# Side-chain changes in a minibinder against Shewanella TonB

The target is the energy transducer TonB from Shewanella.

Target sequence: MDKATQHCQVIGNMRPWSVDQEQRPLFRAVPGYPIQYARMSREGWVNVEVTVNEQGFVSHVEVLDSKGGKQFETETVKAVSKWRYAPKFVDGKPVSAKTWSKISCTL

Starting binder sequence: QPYTPEILRLAREVERRLRFLERNVGRLPTEDSRYMVRVLRNMFDDVMRRAALPPDDPTAWTPSEAVQLLQIIIRFADPLIAEIQ

Predicted starting complex, target first:
Amino acid sequence: MDKATQHCQVIGNMRPWSVDQEQRPLFRAVPGYPIQYARMSREGWVNVEVTVNEQGFVSHVEVLDSKGGKQFETETVKAVSKWRYAPKFVDGKPVSAKTWSKISCTL
Amino acid sequence: QPYTPEILRLAREVERRLRFLERNVGRLPTEDSRYMVRVLRNMFDDVMRRAALPPDDPTAWTPSEAVQLLQIIIRFADPLIAEIQ
Repeated sequence: MDKATQHCQVIGNMRPWSVDQEQRPLFRAVPGYPIQYARMSREGWVNVEVTVNEQGFVSHVEVLDSKGGKQFETETVKAVSKWRYAPKFVDGKPVSAKTWSKISCTL
Repeated sequence: QPYTPEILRLAREVERRLRFLERNVGRLPTEDSRYMVRVLRNMFDDVMRRAALPPDDPTAWTPSEAVQLLQIIIRFADPLIAEIQ
């Protein structure tokens, strides 16, 4: 059975300082590869800042930088908005906090 | 939109685990683990609600996504249950 040769995948935390994960990822949906870009053999990546609320839901996604075209950003925001985390805890209380991720789309 | 049989089966397994955890939450050792029970319940409620949305709704979970999420809830619930038992 042939596997799809094109895919997007999450590449570790992409903050320059490699902040340890205080929020545990529970589910990370993978962005769909834009069909027009796949047909053009276009590859790319998207760096995002993700705000995770006290309930572990993504409340905001900000694109910090990207390469390859706008449709990679659009698909990434759509997928990242579906992500789920265990929230960060401070003094036993859940808090809203930011985390960072890179999504890479390759053929 | 009706749930698939696999979603229904997994949902029953999740609910059984969550009911046990909620009944016994005071026996978990840390505030983090006790709050995690609430996180898993909220995740389950979201899965069931959004898996029932029409497939053209941009916030809907697909059946495949719903199955994955239900399985993830079980994977995180089971260690908590083991801490109680």

All structures and binding outcomes here are computed predictions, not measurements.

## Design 1: Trp61Phe

Problem: Quick sanity check on Trp61Phe, in a loop of the starting binder: predicted gain, loss, or wash?

Solution: A large gain, and this design becomes the template, the best so far and the basis for further changes. With tryptophan, the binder cannot be placed reliably on the target. With phenylalanine it can, and Phe61 rests against the target's Phe27 and Lys82. The smaller nonpolar ring probably fits where the bulkier indole does not.

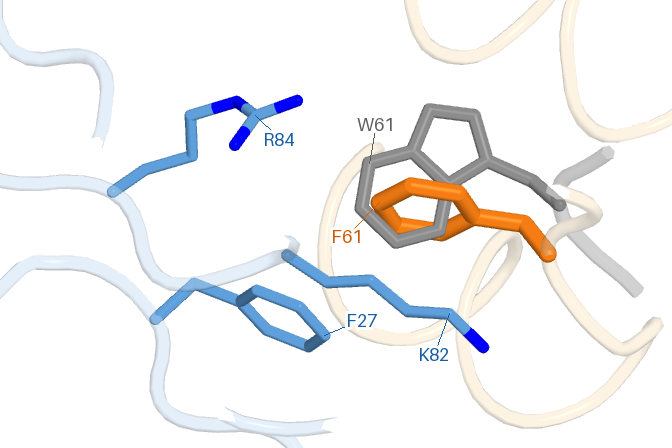
Trp61Phe with target Phe27, Lys82 and Arg84, showing the old side chain in gray, the new one in orange and target residues in blue. Dashes in these pictures mark polar contacts in a single prediction; the text counts only contacts that most of the models share.

## Design 2: Asp32Asn

Problem: Quick question: does Asp32Asn, in the binder's helix 2, improve predicted binding?

Solution: No, it stays about the same, and the template keeps Asp32. Both side chains lie against target Phe89, and binder Met36 picks up a contact with target Ala86. The negative charge seems to matter little here.

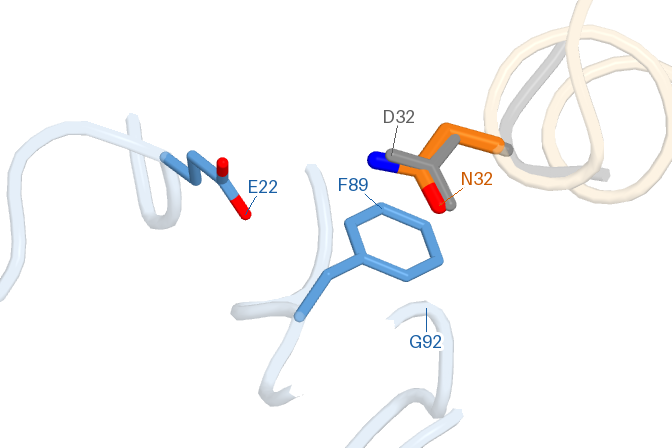
Asp32Asn with target Glu22, Phe89 and Gly92.

## Design 3: Leu69Ile

Problem: Could you tell me whether Leu69Ile, in helix 3, is expected to improve or spoil binding?

Solution: It is expected to spoil it badly. Leu69 touches target Phe27 and Arg84, while isoleucine keeps only Phe27. Binder Met36 gains target Ala86, but binder Met43 loses target Gly56 and Phe57, and binder Phe61 loses Phe27. Isoleucine branches closer to the backbone, which may unsettle the surrounding fit.

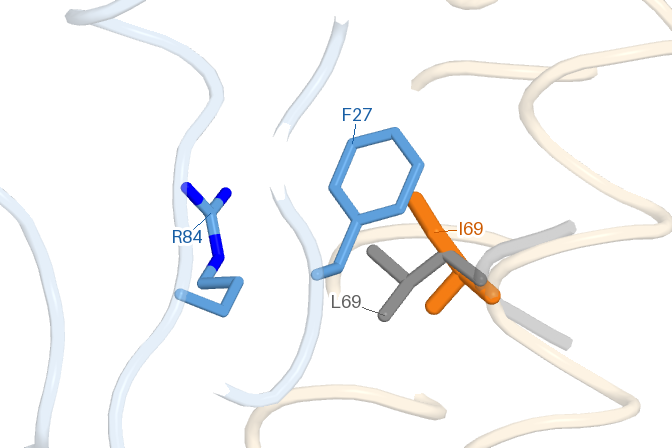
Leu69Ile with target Phe27 and Arg84.

## Design 4: Glu65Met

Problem: Is Glu65Met, in helix 3, a predicted gain, loss, or wash?

Solution: A large loss. Glu65 lies against target Phe27, Ala29 and Lys82 and forms a salt bridge with that lysine. With methionine the binder sits differently, and residue 65 meets target Phe89 instead. The charge pair, which a neutral side chain cannot supply, probably helps fix the binder's position.

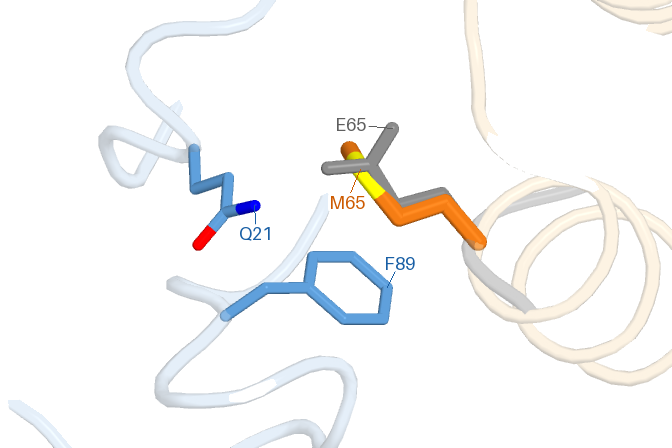
Glu65Met with target Gln21 and Phe89, the old binder laid onto the new pose.

## Design 5: Phe61Tyr

Problem: Does the loop change Phe61Tyr make the modelled binding better?

Solution: No, it makes it far worse. Tyr61 still touches target Lys82 and adds hydrogen bonds to its backbone and to target Arg84, but it leaves target Phe27. Binder Met43 also loses target Gly56 and Phe57, and binder Leu69 loses Arg84. Satisfying the hydroxyl may pull the ring away from more valuable nonpolar contacts.

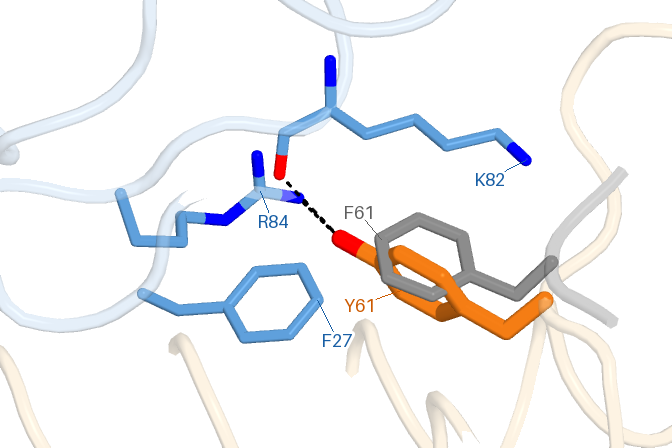
Phe61Tyr with target Phe27, Lys82 and Arg84.

## Design 6: Met43Tyr

Problem: Would you expect Met43Tyr, in helix 2, to improve or spoil binding?

Solution: It is predicted to spoil it severely. Met43 nestles among target Leu26, Gly56, Phe57 and Arg84. Tyrosine gives up Leu26, keeps the others, and hydrogen-bonds to the backbone of target Gln55, Gly56 and Tyr85. These bonds apparently cannot make up for the fit of a flexible nonpolar chain.

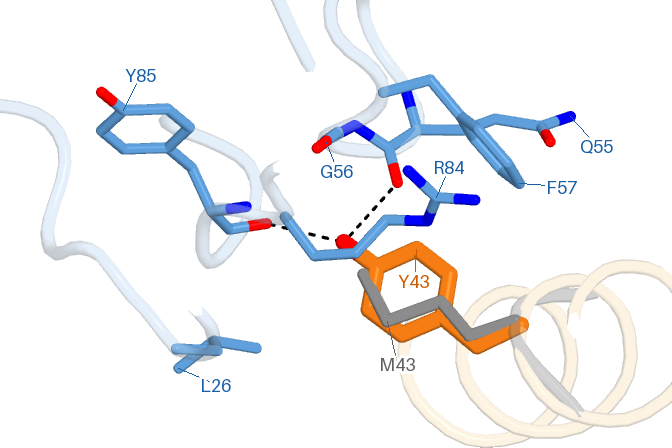
Met43Tyr with target Leu26, Gln55, Gly56, Phe57, Arg84 and Tyr85.

## Design 7: Met43Tyr and Glu65Trp

Problem: Quick check on Met43Tyr together with Glu65Trp: predicted gain, loss, or wash?

Solution: A large loss. The binder has no dependable placement, so its new contacts are unknown. Met43Tyr is already harmful alone, and tryptophan cannot reproduce the salt bridge from Glu65 to target Lys82, which may compound the damage.

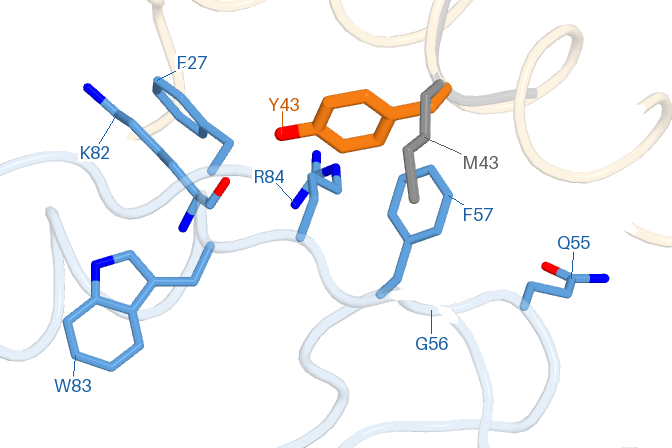
Met43Tyr, laid onto the template's pose, with target residues including Gly56, Phe57 and Arg84.

## Design 8: Glu65Gln and Gln68Met

Problem: Do Glu65Gln and Gln68Met, both in helix 3, raise predicted binding?

Solution: No, it falls steeply, and the binder's position becomes uncertain. In the template, both residues touch target Phe27. Glutamine keeps roughly the shape of Glu65 without the charge that pairs with target Lys82. That is a plausible cause, although neither change is tested alone.

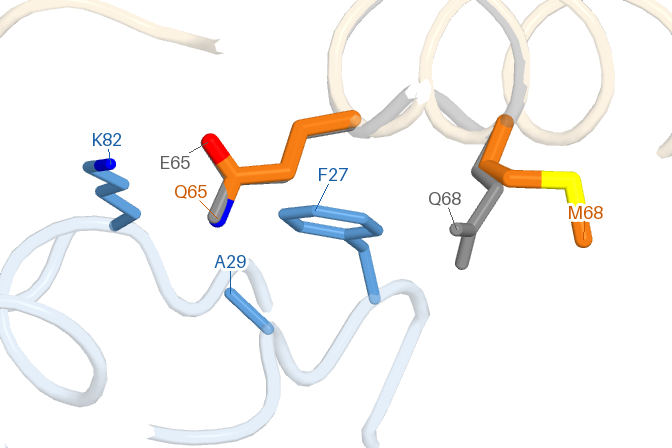
Glu65Gln and Gln68Met, laid onto the template's pose, with target Phe27, Ala29 and Lys82.

## Design 9: Met43Glu and Pro58Glu

Problem: Could you say whether Met43Glu, with the loop change Pro58Glu, improves or spoils computed binding?

Solution: The pair spoils it greatly, leaving no trustworthy model of the complex. Glu43 would bring a charge to where methionine meets the nonpolar Leu26 and Phe57 of the target. Pro58 only grazes target Lys78 and Lys82, but its rigid ring may shape the binder's loop. Either change could be responsible.

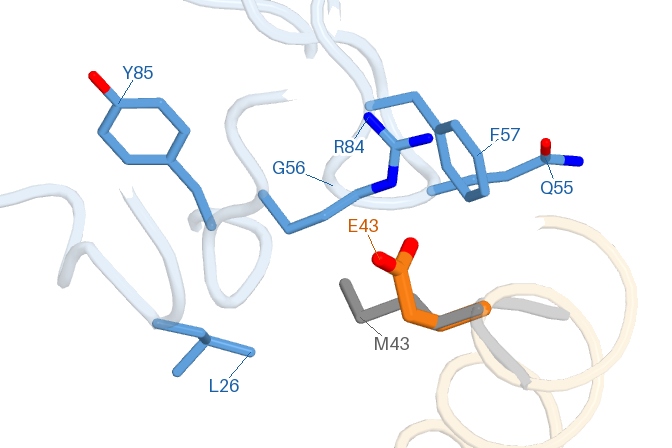
Met43Glu, laid onto the template's pose, with target residues including Leu26, Gly56, Phe57 and Arg84.

## Design 10: Thr59Tyr

Problem: Thr59Tyr, in the binder's loop: predicted gain, loss, or wash?

Solution: A loss. Thr59 just brushes target Lys82, and the larger tyrosine finds no lasting partner on the target. So small a difference in contacts does not explain the decline.

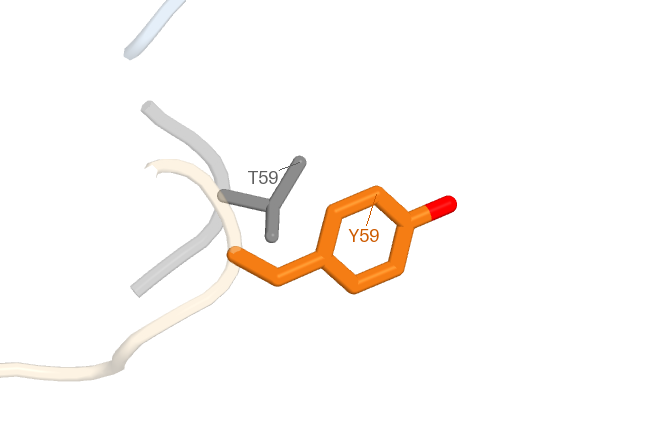
Thr59Tyr, with no target residue near enough to be drawn.

## Design 11: Val39Trp and Phe61Gln

Problem: Do Val39Trp in helix 2 and Phe61Gln in the loop strengthen predicted binding?

Solution: No, it is far weaker. Trp39 keeps valine's contact with target Pro87, reaches target Leu26 and Gln55, and hydrogen-bonds to the Gln55 backbone. Binder Met36 gains target Pro87 and Phe89. However, Gln61 loses target Phe27 and only skims Lys82, while binder Met43 loses target Leu26, Gly56 and Phe57. The tryptophan may crowd out Met43, the missing ring at 61 may loosen the loop, or both.

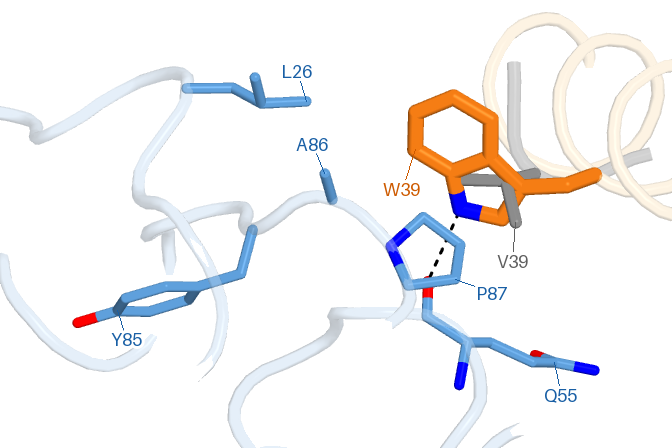
Val39Trp with target Leu26, Gln55, Tyr85, Ala86 and Pro87.

## Design 12: Phe61Trp and Glu65Arg

Problem: I would like to know whether Phe61Trp with Glu65Arg is expected to improve or spoil binding.

Solution: It is expected to spoil it badly, and no reliable arrangement emerges. In the template, both positions meet target Phe27 and Lys82. Phe61Trp alone restores the much poorer starting sequence. Arginine does not rescue it, and would presumably repel the lysine that Glu65 attracts.

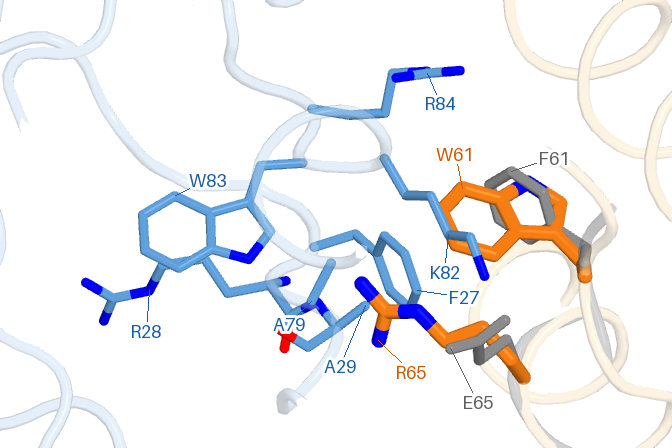
Phe61Trp and Glu65Arg, laid onto the template's pose, with target residues including Phe27, Ala29, Lys82 and Arg84.

## Design 13: Asp32Asn and Met43Leu

Problem: Quick check on Asp32Asn plus Met43Leu, both in helix 2: predicted gain, loss, or wash?

Solution: A large loss. Asn32 stays against target Phe89, but Leu43 keeps only target Arg84, giving up Leu26, Gly56 and Phe57. Binder Phe61 and Leu69 lose target Phe27 and Arg84 respectively, though binder Met36 gains target Ala86. Since Asp32Asn alone is neutral, Met43Leu is the likely cause. Leucine is nonpolar too, but seems to lack methionine's reach.

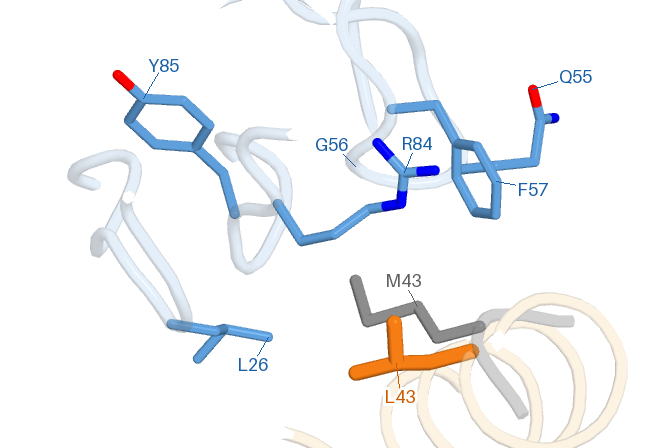
Met43Leu with target residues including Leu26, Gly56, Phe57 and Arg84.

## Design 14: Arg50Lys and Phe76Glu

Problem: Do Arg50Lys in helix 2 and Phe76Glu in helix 3 make predicted binding better?

Solution: Yes, it goes up, and both changes join Phe61 in the new template. Glu76 keeps the contact that phenylalanine makes with target Leu26 and adds a salt bridge to target Arg24. Lys50, like the arginine before it, holds a positive charge near target Arg84, and binder Met36 gains target Ala86. The new charge pair is a plausible explanation, but neither change is isolated, so the credit belongs to the two together.

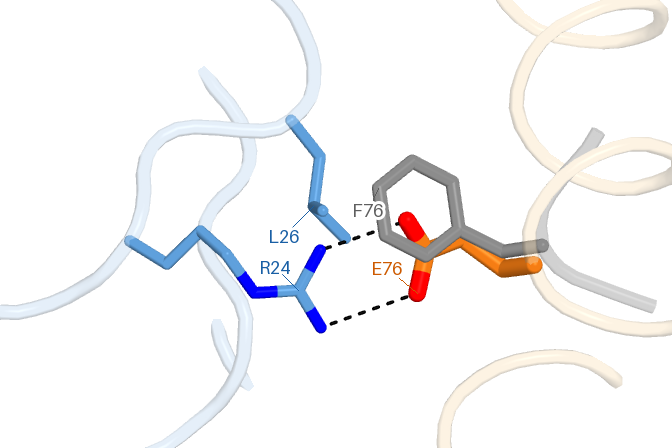
Phe76Glu with target Arg24 and Leu26.

## Design 15: Asp46Tyr

Problem: Could you tell me whether Asp46Tyr, in helix 2, improves or spoils the new template's modelled binding?

Solution: It spoils it by a wide margin. Asp46 touches target Phe57 and forms a salt bridge with target Arg84. Tyrosine touches both, but offers the arginine a hydrogen bond in place of an opposite charge. Binder Met43 loses target Gly56 and Phe57, and binder Met36 loses target Ala86. Lost charge and added bulk may both contribute.

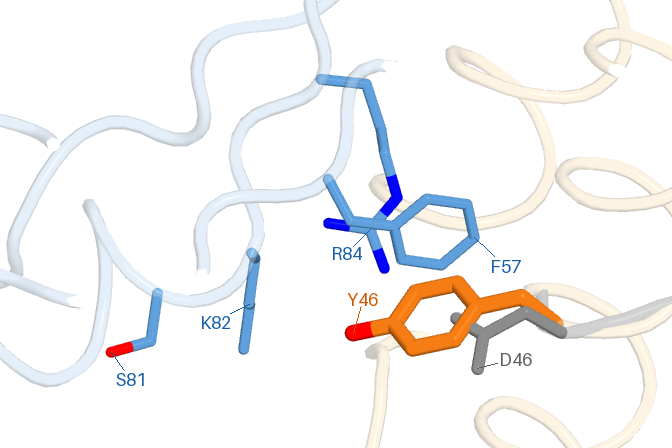
Asp46Tyr with target Phe57, Ser81, Lys82 and Arg84.

## Design 16: Asp46Glu

Problem: Asp46Glu, at the same position: predicted gain, loss, or wash?

Solution: A loss, though milder than with tyrosine. Glutamate preserves the salt bridge to target Arg84 and the contact with target Phe57, which binder Asn42 now touches too. Binder Met43, however, loses target Gly56. Length seems to matter as well as charge, perhaps because the extra methylene nudges helix 2.

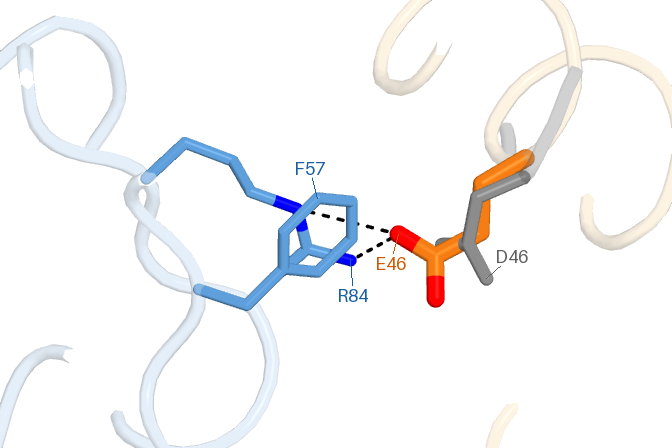
Asp46Glu with target Phe57 and Arg84.

## Design 17: Asp32Glu and Tyr35Glu

Problem: Quick question: do Asp32Glu and Tyr35Glu, in helix 2, improve predicted binding?

Solution: No, it stays about the same, and the template stands. Residue 32 still meets target Phe89. Glu35 keeps tyrosine's contacts with target Phe89 and Pro94 but loses target Pro87 and Glu54, including a hydrogen bond to the Glu54 backbone. New contacts from binder Glu31 to target Gly92 and from binder Met36 to Phe89 may compensate.

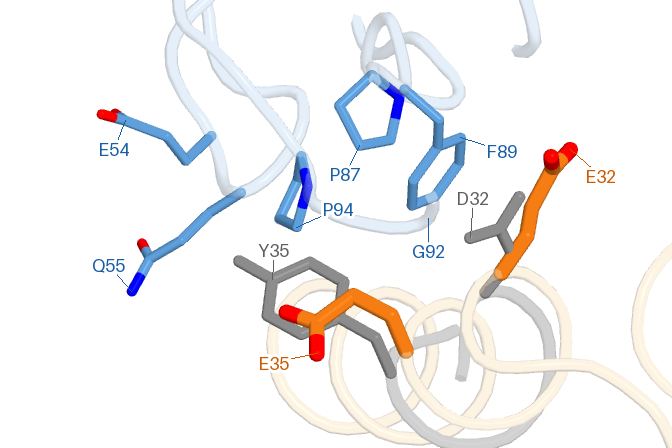
Tyr35Glu and Asp32Glu with target residues including Glu54, Pro87, Phe89, Gly92 and Pro94.

## Design 18: Asp32Glu and Thr59Val

Problem: Would you expect Asp32Glu, with the loop change Thr59Val, to improve or spoil binding?

Solution: The pair is predicted to do neither and is not kept. Glu32 rests against target Phe89 as aspartate does, and Val59 has the same glancing contact with target Lys82 as the similarly shaped threonine. Neither the acid's length nor the threonine hydroxyl appears important.

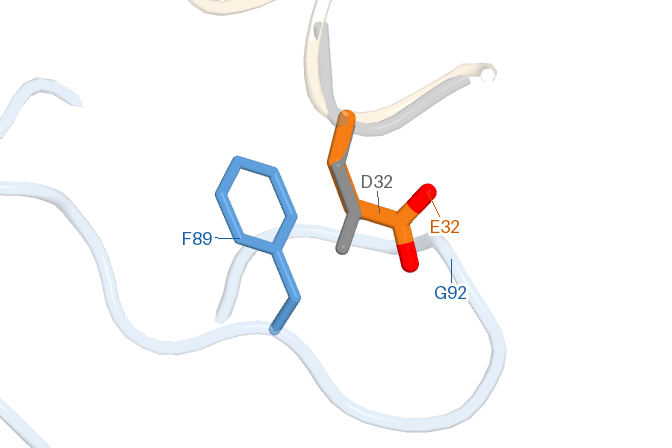
Asp32Glu with target Phe89 and Gly92.

## Design 19: Gln68Glu

Problem: Quick sanity check on Gln68Glu, in helix 3: predicted gain, loss, or wash?

Solution: A wash, so Gln68 stays. Both side chains lie against target Phe27. They are nearly the same shape, which suggests that this contact depends little on charge.

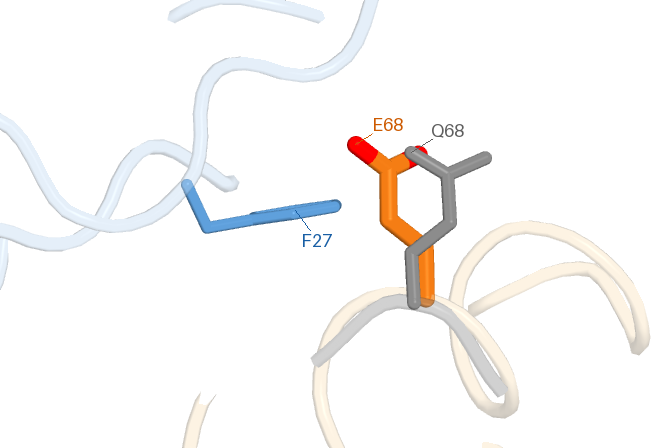
Gln68Glu with target Phe27.

## The best design and what the predictions favor

Design 14 ranks best overall, carrying Arg50Lys, Trp61Phe and Phe76Glu. Its predicted binding is far better than that of the starting binder, and its interface is modelled with confidence.

Final binder sequence: QPYTPEILRLAREVERRLRFLERNVGRLPTEDSRYMVRVLRNMFDDVMRKAALPPDDPTAFTPSEAVQLLQIIIREADPLIAEIQ

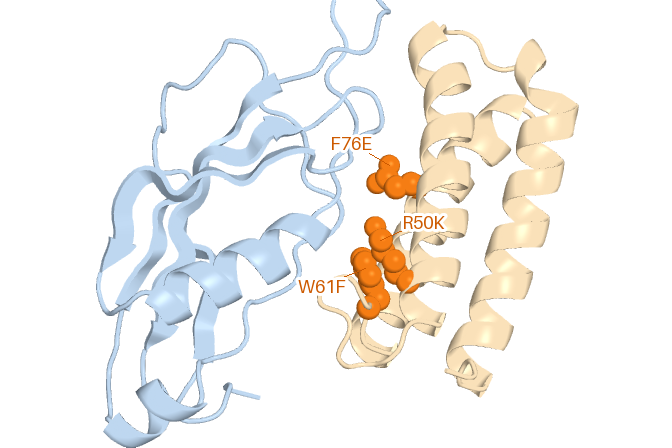
The whole final complex, with the target in pale blue, the binder in pale orange and the changed side chains Lys50, Phe61 and Glu76 as orange spheres.

The predictions favor a closely fitted nonpolar center. Binder Met43 supplies a long, flexible chain among target Leu26, Gly56, Phe57 and Arg84. Binder Phe61 sets a plain aromatic ring against target Phe27 and Lys82, and binder Leu69 spans target Phe27 and Arg84.

Around that center, they favor acids facing the target's positive residues: binder Glu65 for target Lys82, and the short binder Asp46 for target Arg84. Binder Glu76 pairs with target Arg24 in the same way, although its support comes only in combination with Lys50. Binder positions 32, 35 and 68 appear more forgiving, each accepting glutamate in the designs compared.

The predictions argue against removing the charge at binder position 65, lengthening the side chain at 46 or placing tyrosine at 59. They also disfavor trading nonpolar fit for hydrogen bonds, as tyrosine does at 43 and 61. Even leucine at 43 and isoleucine at 69 fare poorly, so the center of this site appears to need a particular shape as well as a nonpolar surface.